# Fitting a nanobody to thioredoxin domain-containing protein 17

This site asks a binder to handle two kinds of chemistry at once. Acidic side chains, which are costly to pull out of water, lie beside hydrophobic ones that benefit from being covered, and both are spread over a helix and neighbouring loops. The target is thioredoxin domain-containing protein 17 from Hymenoptera, and the binder is a 113-residue nanobody (VHH).

Target sequence: MVRCLRLQGYENFLKYVDDLETAESVYILYTGTKLPDTGKSWCPDCVEADPFIEQGFEAAPEETQLIIVEVGDRSFWKDRNCPFRTNPITRLKVLPTLIKWNTEKRLEGDQLLKPELIDMLITEDD

Starting binder: DVQLVESGGGLVQPGGSLRLSCAASESISSVKMLAWYRQGPGEQRELVAVIRPKDFTAYADSVKGRFTISRDNAKNMVYLLMSNLRPEDTAVYYCNRFYSGPWGQGTQVTVSS

Here is the predicted structure of the unmutated complex.
Amino acid sequence: MVRCLRLQGYENFLKYVDDLETAESVYILYTGTKLPDTGKSWCPDCVEADPFIEQGFEAAPEETQLIIVEVGDRSFWKDRNCPFRTNPITRLKVLPTLIKWNTEKRLEGDQLLKPELIDMLITEDD
Amino acid sequence: DVQLVESGGGLVQPGGSLRLSCAASESISSVKMLAWYRQGPGEQRELVAVIRPKDFTAYADSVKGRFTISRDNAKNMVYLLMSNLRPEDTAVYYCNRFYSGPWGQGTQVTVSS
């Protein structure tokens, strides 16, 4: 029963985190944007990881916040100057990426297919 | 919005150090995230350092290990300590809020080989 918010794009991500309080239980998932035709992300690795991420957060403390950031379409993401790739806070290399906000902890790509890694990220002390 | 004024730039030899300062027009104690940017000749403005709550910092790969961002809320100051400077660090440096705010005139740093 985590609190979940979905944000669209780099600018909305920046606006949100600029005022974000220092909360110990905030996680941000960066994922490919959903296609209007299918309602599913253009990013197949993101689609594959979704059930594992959902399962991991079902076990999380009730005050846990999950912010899902849809980075944009595939061409935006593939640009090597994509701001999600170059910003020092995000420095994304792969989708999906899950971070614990205000820490150095993250899980990338295939790590998000491993329930034990997701559980460790959520339960590990800072 | 908080007005931020940069200073401390200059000419320095490769391997040298500079400390940039950023003076705020009002209290920055409530500003969560503050950052330094730079813009080289003919280049886009690049985020080089950010400081977050609890003094967590992040740096662009090109400056990591050489630059240190810090803040002094009591003095309404943000700093960028630059060490082991290289010619490619030549740029106008800007201080700003992480997301939005007016840009100052910046301070020129020139690293001459």
């Amino acid at each position: 029963m985590v609190r979940c918010l979905r944000l669209q794009g780099y600018e909305n991500f920046l606006k949100y985190v600029d005022d974000l309080e220092t909360a110990e239980s905030v996680y941000i998932l960066y994922t490919g944007t959903k296609l209007p035709d299918t309602g599913k992300s253009w990013c197949p690795d993101c689609v594959e990881a979704d059930p594992f991420i959902e399962q991991g957060f079902e076990a999380a403390p009730e005050e846990t916040q999950l912010i899902i950031v849809e980075v944009g379409d595939r061409s935006f993401w593939k640009d090597r100057n994509c701001p999600f790739r170059t910003n020092p806070i995000t420095r994304l290399k792969v989708l999906p990426t899950l971070i614990k906000w205000n820490t150095e902890k993250r899980l990338e790509g295939d790590q998000l297919l491993k329930p034990e890694l997701i559980d460790m990220l959520i339960t590990e002390d800072d | 919005d908080v007005q931020l004024v940069e200073s401390g730039g200059g000419l320095v030899q490769p391997g040298g150090s500079l400390r940039l300062s950023c003076a705020a027009s009002e209290s920055i104690s409530s500003v969560k995230m503050l950052a330094w940017y730079r813009q080289g000749p003919g280049e886009q403005r690049e985020l080089v350092a950010v400081i977050r709550p609890k003094d967590f910092t992040a740096y662009a790969d090109s400056v990591k290990g050489r630059f240190t961002i810090s803040r002094d809320n009591a003095k309404n100051m943000v700093y960028l300590l630059m060490s082991n400077l290289r010619p490619e660090d030549t740029a106008v440096y800007y201080c700003n809020r992480f997301y939005s705010g007016p840009w100052g005139q910046g301070t020129q740093v020139t690293v001459s080989s």

All structures here are computed, and every binding outcome is inferred from them, with nothing measured. Numbering runs sequentially along each chain and follows no antibody scheme. Mutations are always in the binder, and each variant is built on and compared with the working design, meaning the best one so far.

## 1. M33I+R52M

Scored against the target, M33I+R52M gives a large gain in predicted affinity. In CDR2, R52 rests against target I89, whereas M52 also reaches target W101 and N102. Binder F56 picks up a contact with target E104. In CDR1, I33 only grazes target V17, D18 and W101, much as M33 does, and drops a faint contact with target I89.

A flexible, uncharged methionine plausibly suits this partly hydrophobic patch better than arginine, but the mutations arrive together, so neither can take the credit alone. Both enter the working design.

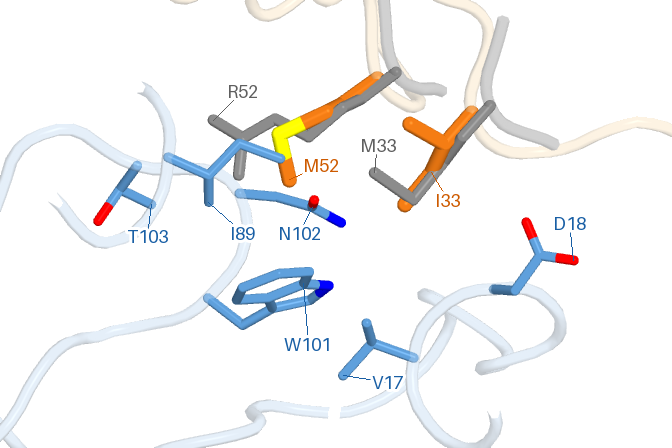
R52M and M33I near target V17, D18, I89, W101 and N102, with old side chains in gray, new ones in orange and target residues in blue. Throughout, dashed lines are the polar contacts of just the one model drawn; the description keeps to bonds found in a majority of the models.

## 2. F98L

The CDR3 mutation F98L is predicted to strengthen binding greatly. F98 lies against target L14, V17, N87 and I89. Leucine keeps L14 and I89, gives up the other two, and meets target D18 through both packing and a backbone hydrogen bond. Its binder neighbours join in: R97 now packs against D18 and hydrogen-bonds to its backbone, while Y99 adds a backbone hydrogen bond to the same aspartate.

The smaller side chain probably lets the loop settle around target D18 while still covering hydrophobic surface. Binder A58 loses contact with target I89, evidently a tolerable price. L98 is carried forward.

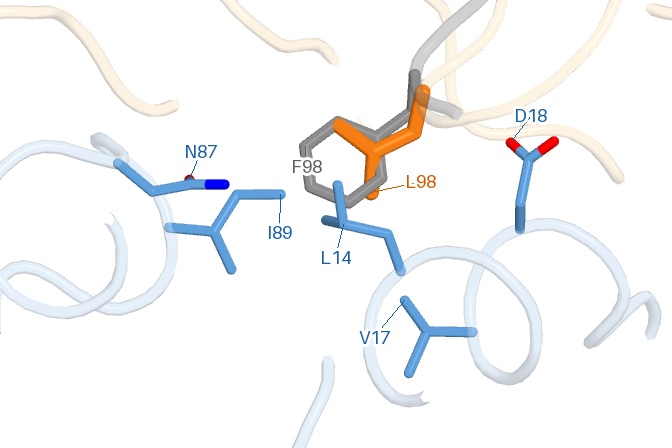
F98L beside target L14, V17, D18, N87 and I89.

## 3. I33N

I33N versus the working design: weaker predicted binding. Asparagine replaces the light contacts of isoleucine with a hydrogen bond to the backbone of target V17. Binder A58 regains target I89, but R97 loses its hydrogen bond to the target D18 backbone.

An amide must shed water to bond at an interface, and one new hydrogen bond may not repay that cost. I33 stays.

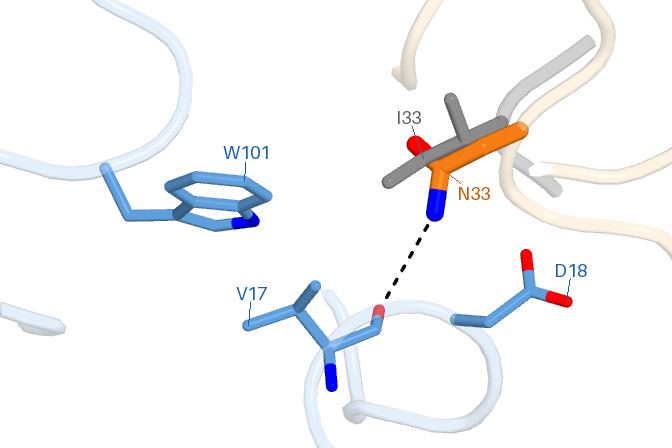
I33N with target V17, D18 and W101.

## 4. V31K

In the V31K variant, predicted recognition of the target is about the same. This CDR1 valine only brushes target L20, while the longer lysine lies against target T22. Binder P53 also gains packing with target N102.

Lysine forms no salt bridge despite the acidic residues nearby, so its charge presumably remains in solvent and contributes little. The working design keeps V31.

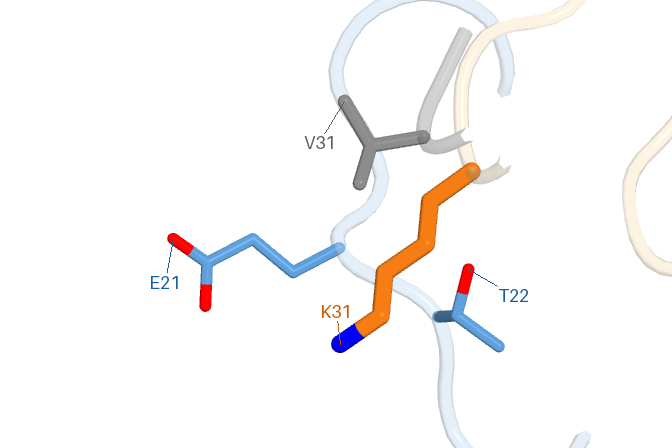
V31K next to target E21 and T22.

## 5. I33L

After I33L, the binder is expected to hold the target far more loosely than the working design does. Leucine actually makes fuller contact with target V17 and D18 than isoleucine, and binder A58 again reaches target I89. However, R97 loses its packing and hydrogen bond with target D18, and L98 loses its backbone hydrogen bond there.

These side chains are isomers, which points to shape as the cause. Moving the branch outward may crowd the spot where CDR3 meets the aspartate. I33 is retained.

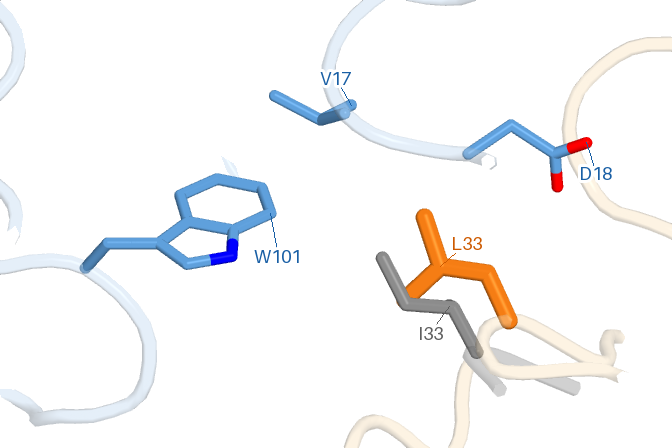
I33L alongside target V17, D18 and W101.

## 6. M52R+K54R

Carrying M52R+K54R, the modelled complex appears less stable than that of the working design. Arginine at 52 keeps target I89 and W101 but loses N102. At 54, also in CDR2, a salt bridge to target E24 is traded for one to target D126. Binder R97 and Y99 each lose a hydrogen bond with target D18.

This agrees with variant 1 in suggesting a preference for methionine at 52, although neither comparison isolates that position. Both mutations are dropped.

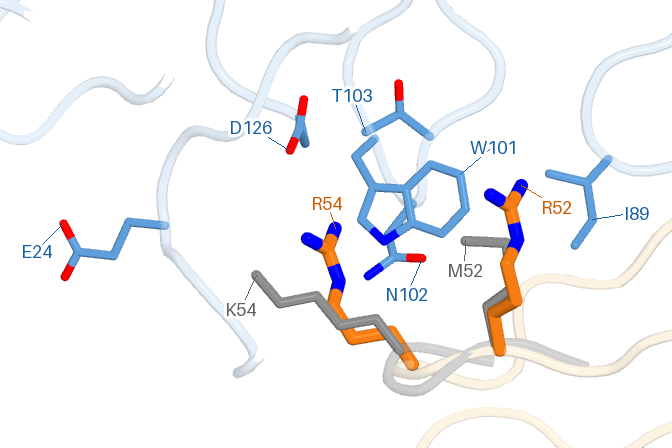
M52R and K54R with target E24, I89, W101, N102 and D126.

## 7. Y99E

Y99E, assessed against the target, shows a large loss in computed affinity. The CDR3 tyrosine stretches along the target helix over E11, L14, K15 and D18. Glutamate touches only K15 and D18 and loses the backbone hydrogen bond. Binder R97 and L98 also give up hydrogen bonds with target D18.

The likely problem is twofold: a broad ring is removed, and a negative charge arrives near two target carboxylates. Y99 remains.

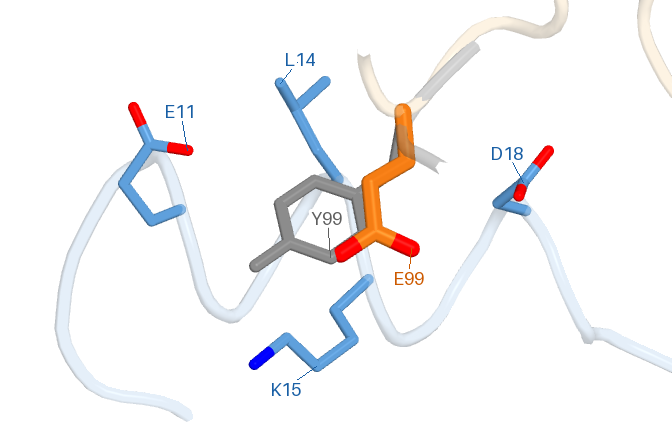
Y99E against target E11, L14, K15 and D18.

## 8. Y59P+R97I

Putting Y59P+R97I into the binder greatly weakens predicted binding. In CDR3, R97 forms salt bridges with target D18 and D19, whereas isoleucine scarcely reaches D18. Binder K32 leaves target E21 to pair with those aspartates, and L98 loses its backbone hydrogen bond. In CDR2, P59 makes a backbone hydrogen bond to target R91, which Y59 only skims.

Losing the arginine is the most natural explanation, with K32 an inadequate substitute, but proline may carry its own cost. Neither mutation is kept.

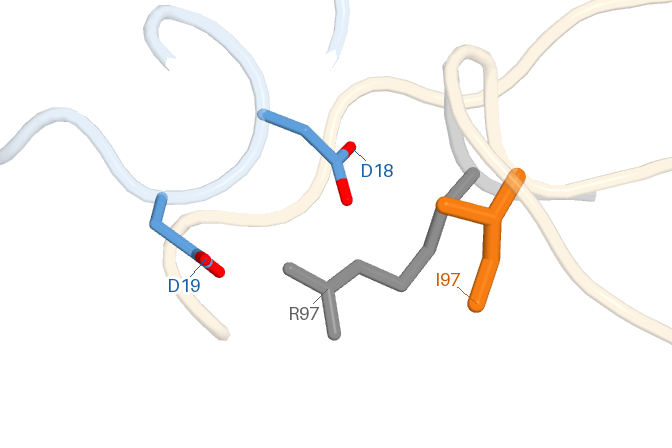
R97I facing target D18 and D19.

## 9. P53V+R97A

Compared with the working design, P53V+R97A is predicted to bind far more weakly. Alanine at 97 has no lasting contact with the target, so both salt bridges vanish, and binder L98 no longer packs against target D18. In CDR2, V53 meets target T22 in place of proline's glancing contact with target N102.

Two different pairs now remove R97 and fare badly. That strengthens the inference that the aspartates need this cation, although the valine's share is unknown. The working design is unchanged.

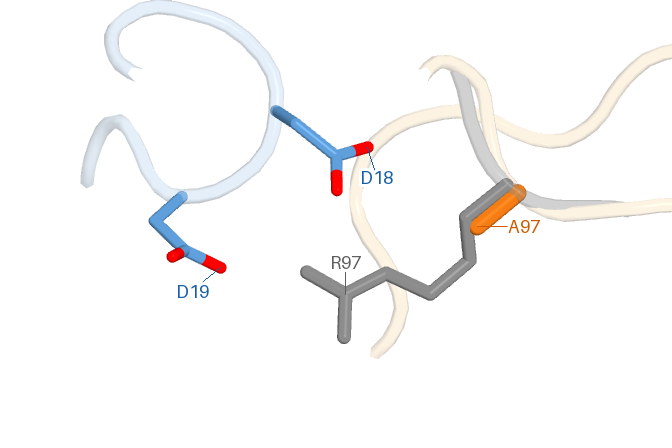
R97A opposite target D18 and D19.

## 10. K32E+P53E

With K32E+P53E, predicted recognition of the target is far poorer. In the working design, K32 in CDR1 pairs with target E21, and P53 sits lightly against target N102. The variant cannot be placed reliably on the target, so there are no new contacts to interpret.

Repulsion is a reasonable guess, since the binder loses a positive charge and adds two negative ones near an acidic surface. Both mutations are discarded.

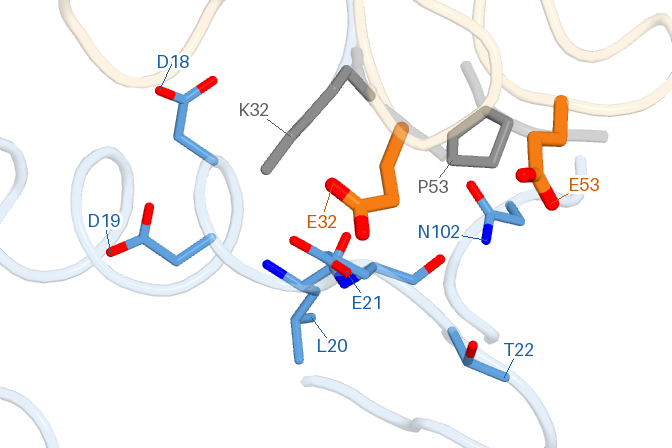
K32E and P53E laid onto the earlier design's pose, near target D18, D19, E21, T22 and N102.

## 11. Y99R

After Y99R, the modelled binder grips the target more loosely than the working design. Arginine gains a salt bridge to target D18 but forfeits the tyrosine's packing along the helix. The bridge from binder K32 to target E21 also goes, as does the hydrogen bond from R97 to the target D18 backbone.

The penalty is milder than with glutamate, as the local charge would suggest. Still, both charges fall short, so coverage by the ring seems to matter more. Tyrosine stays.

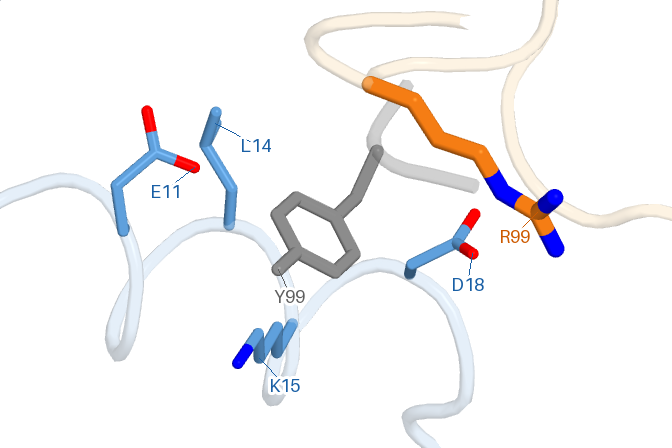
Y99R beside target E11, L14, K15 and D18.

## 12. A58T

With A58T, the computed complex looks about as stable as the working design's. This CDR2 alanine contacts target P88. Threonine keeps that contact, hydrogen-bonds to the P88 backbone and reaches target I89, while binder P53 gains packing with target N102.

The added contacts bring no clear benefit, perhaps because dehydrating the hydroxyl offsets them. There is room for a larger side chain here, but A58T is not adopted.

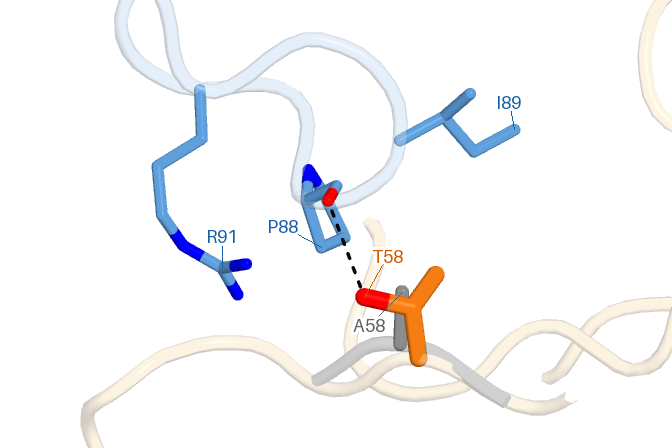
A58T near target P88, I89 and R91.

## 13. A58P+L98R

Scored against the target, A58P+L98R loses predicted affinity. Proline touches target P88 just as alanine does. Arginine at 98 forms a salt bridge with target D18 but abandons target L14 and I89, and the binder shifts position. Binder K32 and I33 now make backbone hydrogen bonds to target E21, while the K32 salt bridge and the contact between F56 and target N102 disappear.

An extra charge pair apparently cannot replace hydrophobic cover at 98, though proline could also contribute to the shift. Neither mutation is carried forward.

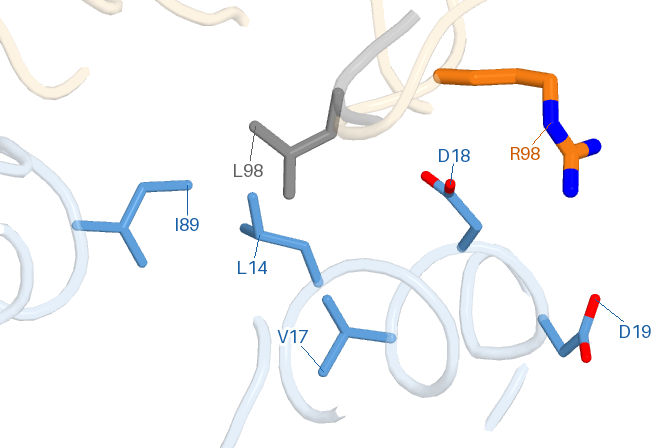
L98R among target L14, V17, D18, D19 and I89.

## 14. V31I+A58L

V31I+A58L in the binder strengthens predicted binding. L58 spans target P88 and I89, whereas I31 makes no persistent target contact. Binder P53 gains packing and a backbone hydrogen bond with target N102, K32 settles against target D19, and framework K64 is no longer close to the like charge of target R91. R97 keeps its salt bridges but loses its packing and hydrogen bond with target D18, so those two contacts are not indispensable.

Leucine covering the target loop without burying a hydroxyl is an attractive explanation, but an indirect effect of I31 cannot be excluded. Both join the working design.

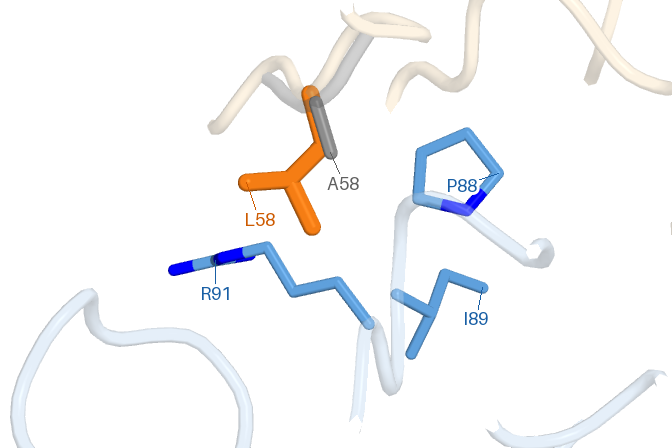
A58L with target P88, I89 and R91.

## 15. L98F

L98F versus the working design: far weaker predicted binding. Phenylalanine recovers its earlier contacts with target L14, V17, N87 and I89, at the expense of leucine's packing and backbone hydrogen bond with target D18. Binder P53 also loses its packing against target N102.

This reversal supports variant 2 in a new background. The ring touches more residues, yet seems to keep this part of the loop from engaging the aspartate. L98 is retained.

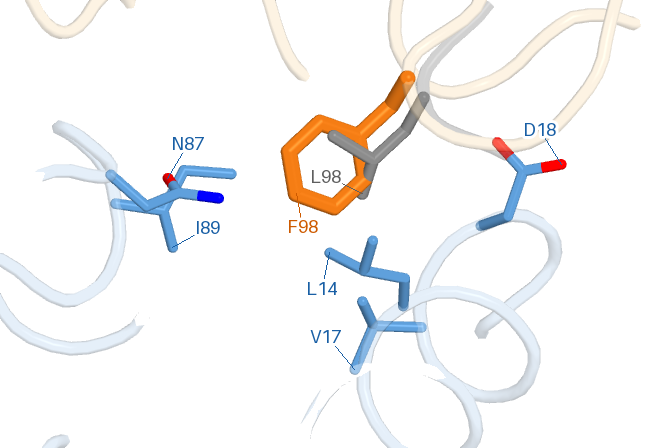
L98F amid target L14, V17, D18, N87 and I89.

## 16. R97Y+Y99M

In the R97Y+Y99M variant, modelled recognition of the target is far poorer. Tyrosine at 97 merely grazes target D18 and makes neither of arginine's salt bridges. Methionine at 99 still covers target L14, K15 and D18, but loses the packing and hydrogen bond that Y99 now makes with target E11.

Binder K32 gains a bridge to target D19, which does not rescue the variant. Either mutation could account for much of the loss, and neither is kept.

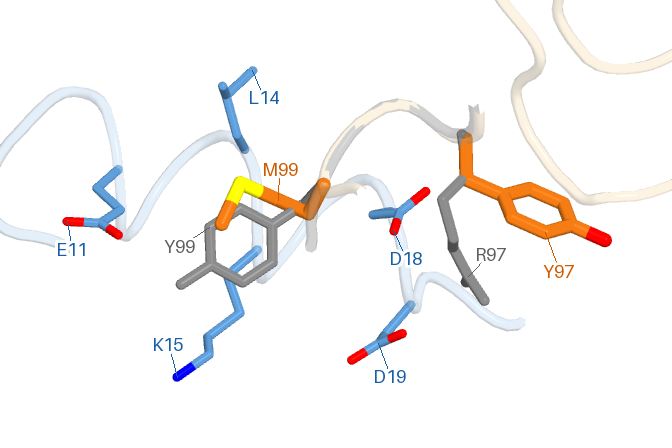
R97Y and Y99M with target E11, L14, K15, D18 and D19.

## The best design and what this target wants

The best design is variant 14, which carries V31I+M33I+R52M+A58L+F98L relative to the start. Its interface is confidently modelled, and its predicted binding is far better than that of the starting nanobody.

Final binder: DVQLVESGGGLVQPGGSLRLSCAASESISSIKILAWYRQGPGEQRELVAVIMPKDFTLYADSVKGRFTISRDNAKNMVYLLMSNLRPEDTAVYYCNRLYSGPWGQGTQVTVSS

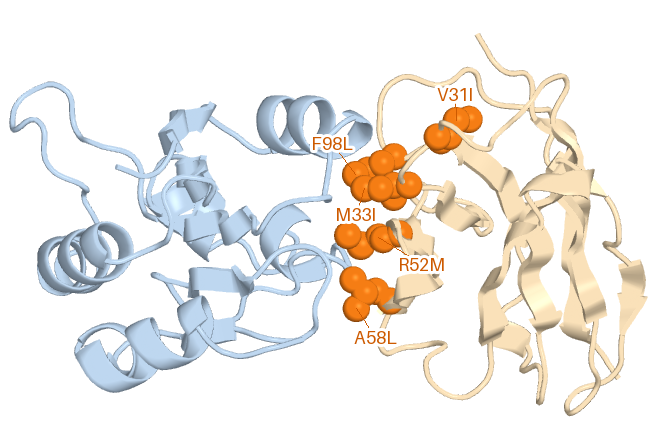
The whole final complex, with the target in pale blue, the binder in pale orange and side chains that differ from the start as orange spheres.

The predictions favor a CDR3 that divides up the work on the target helix. Arginine at 97 pairs with target D18 and D19. Leucine at 98, the best-isolated improvement, covers target L14 and I89 while allowing a backbone hydrogen bond to D18. Tyrosine at 99 lies along the helix and reaches target E11.

Around that core, they favor mostly hydrophobic side chains against the target loops: binder L47, V50 and L58 over the target's P88 and I89 patch, and binder M52, P53 and F56 along target W101 to E104. Some of these were never varied, and the gains at 52 and 58 come from paired mutations. In CDR1, the models prefer isoleucine at 33 and retain lysine at 32 opposite target E21, while position 31 looks tolerant.

The predictions argue against removing R97, adding carboxylates near the acidic stretch, placing phenylalanine at 98, putting leucine or asparagine at 33, and trading packing at 98 or 99 for another salt bridge. Judge each new contact by what it displaces, because several variants gain one locally and still lose predicted affinity.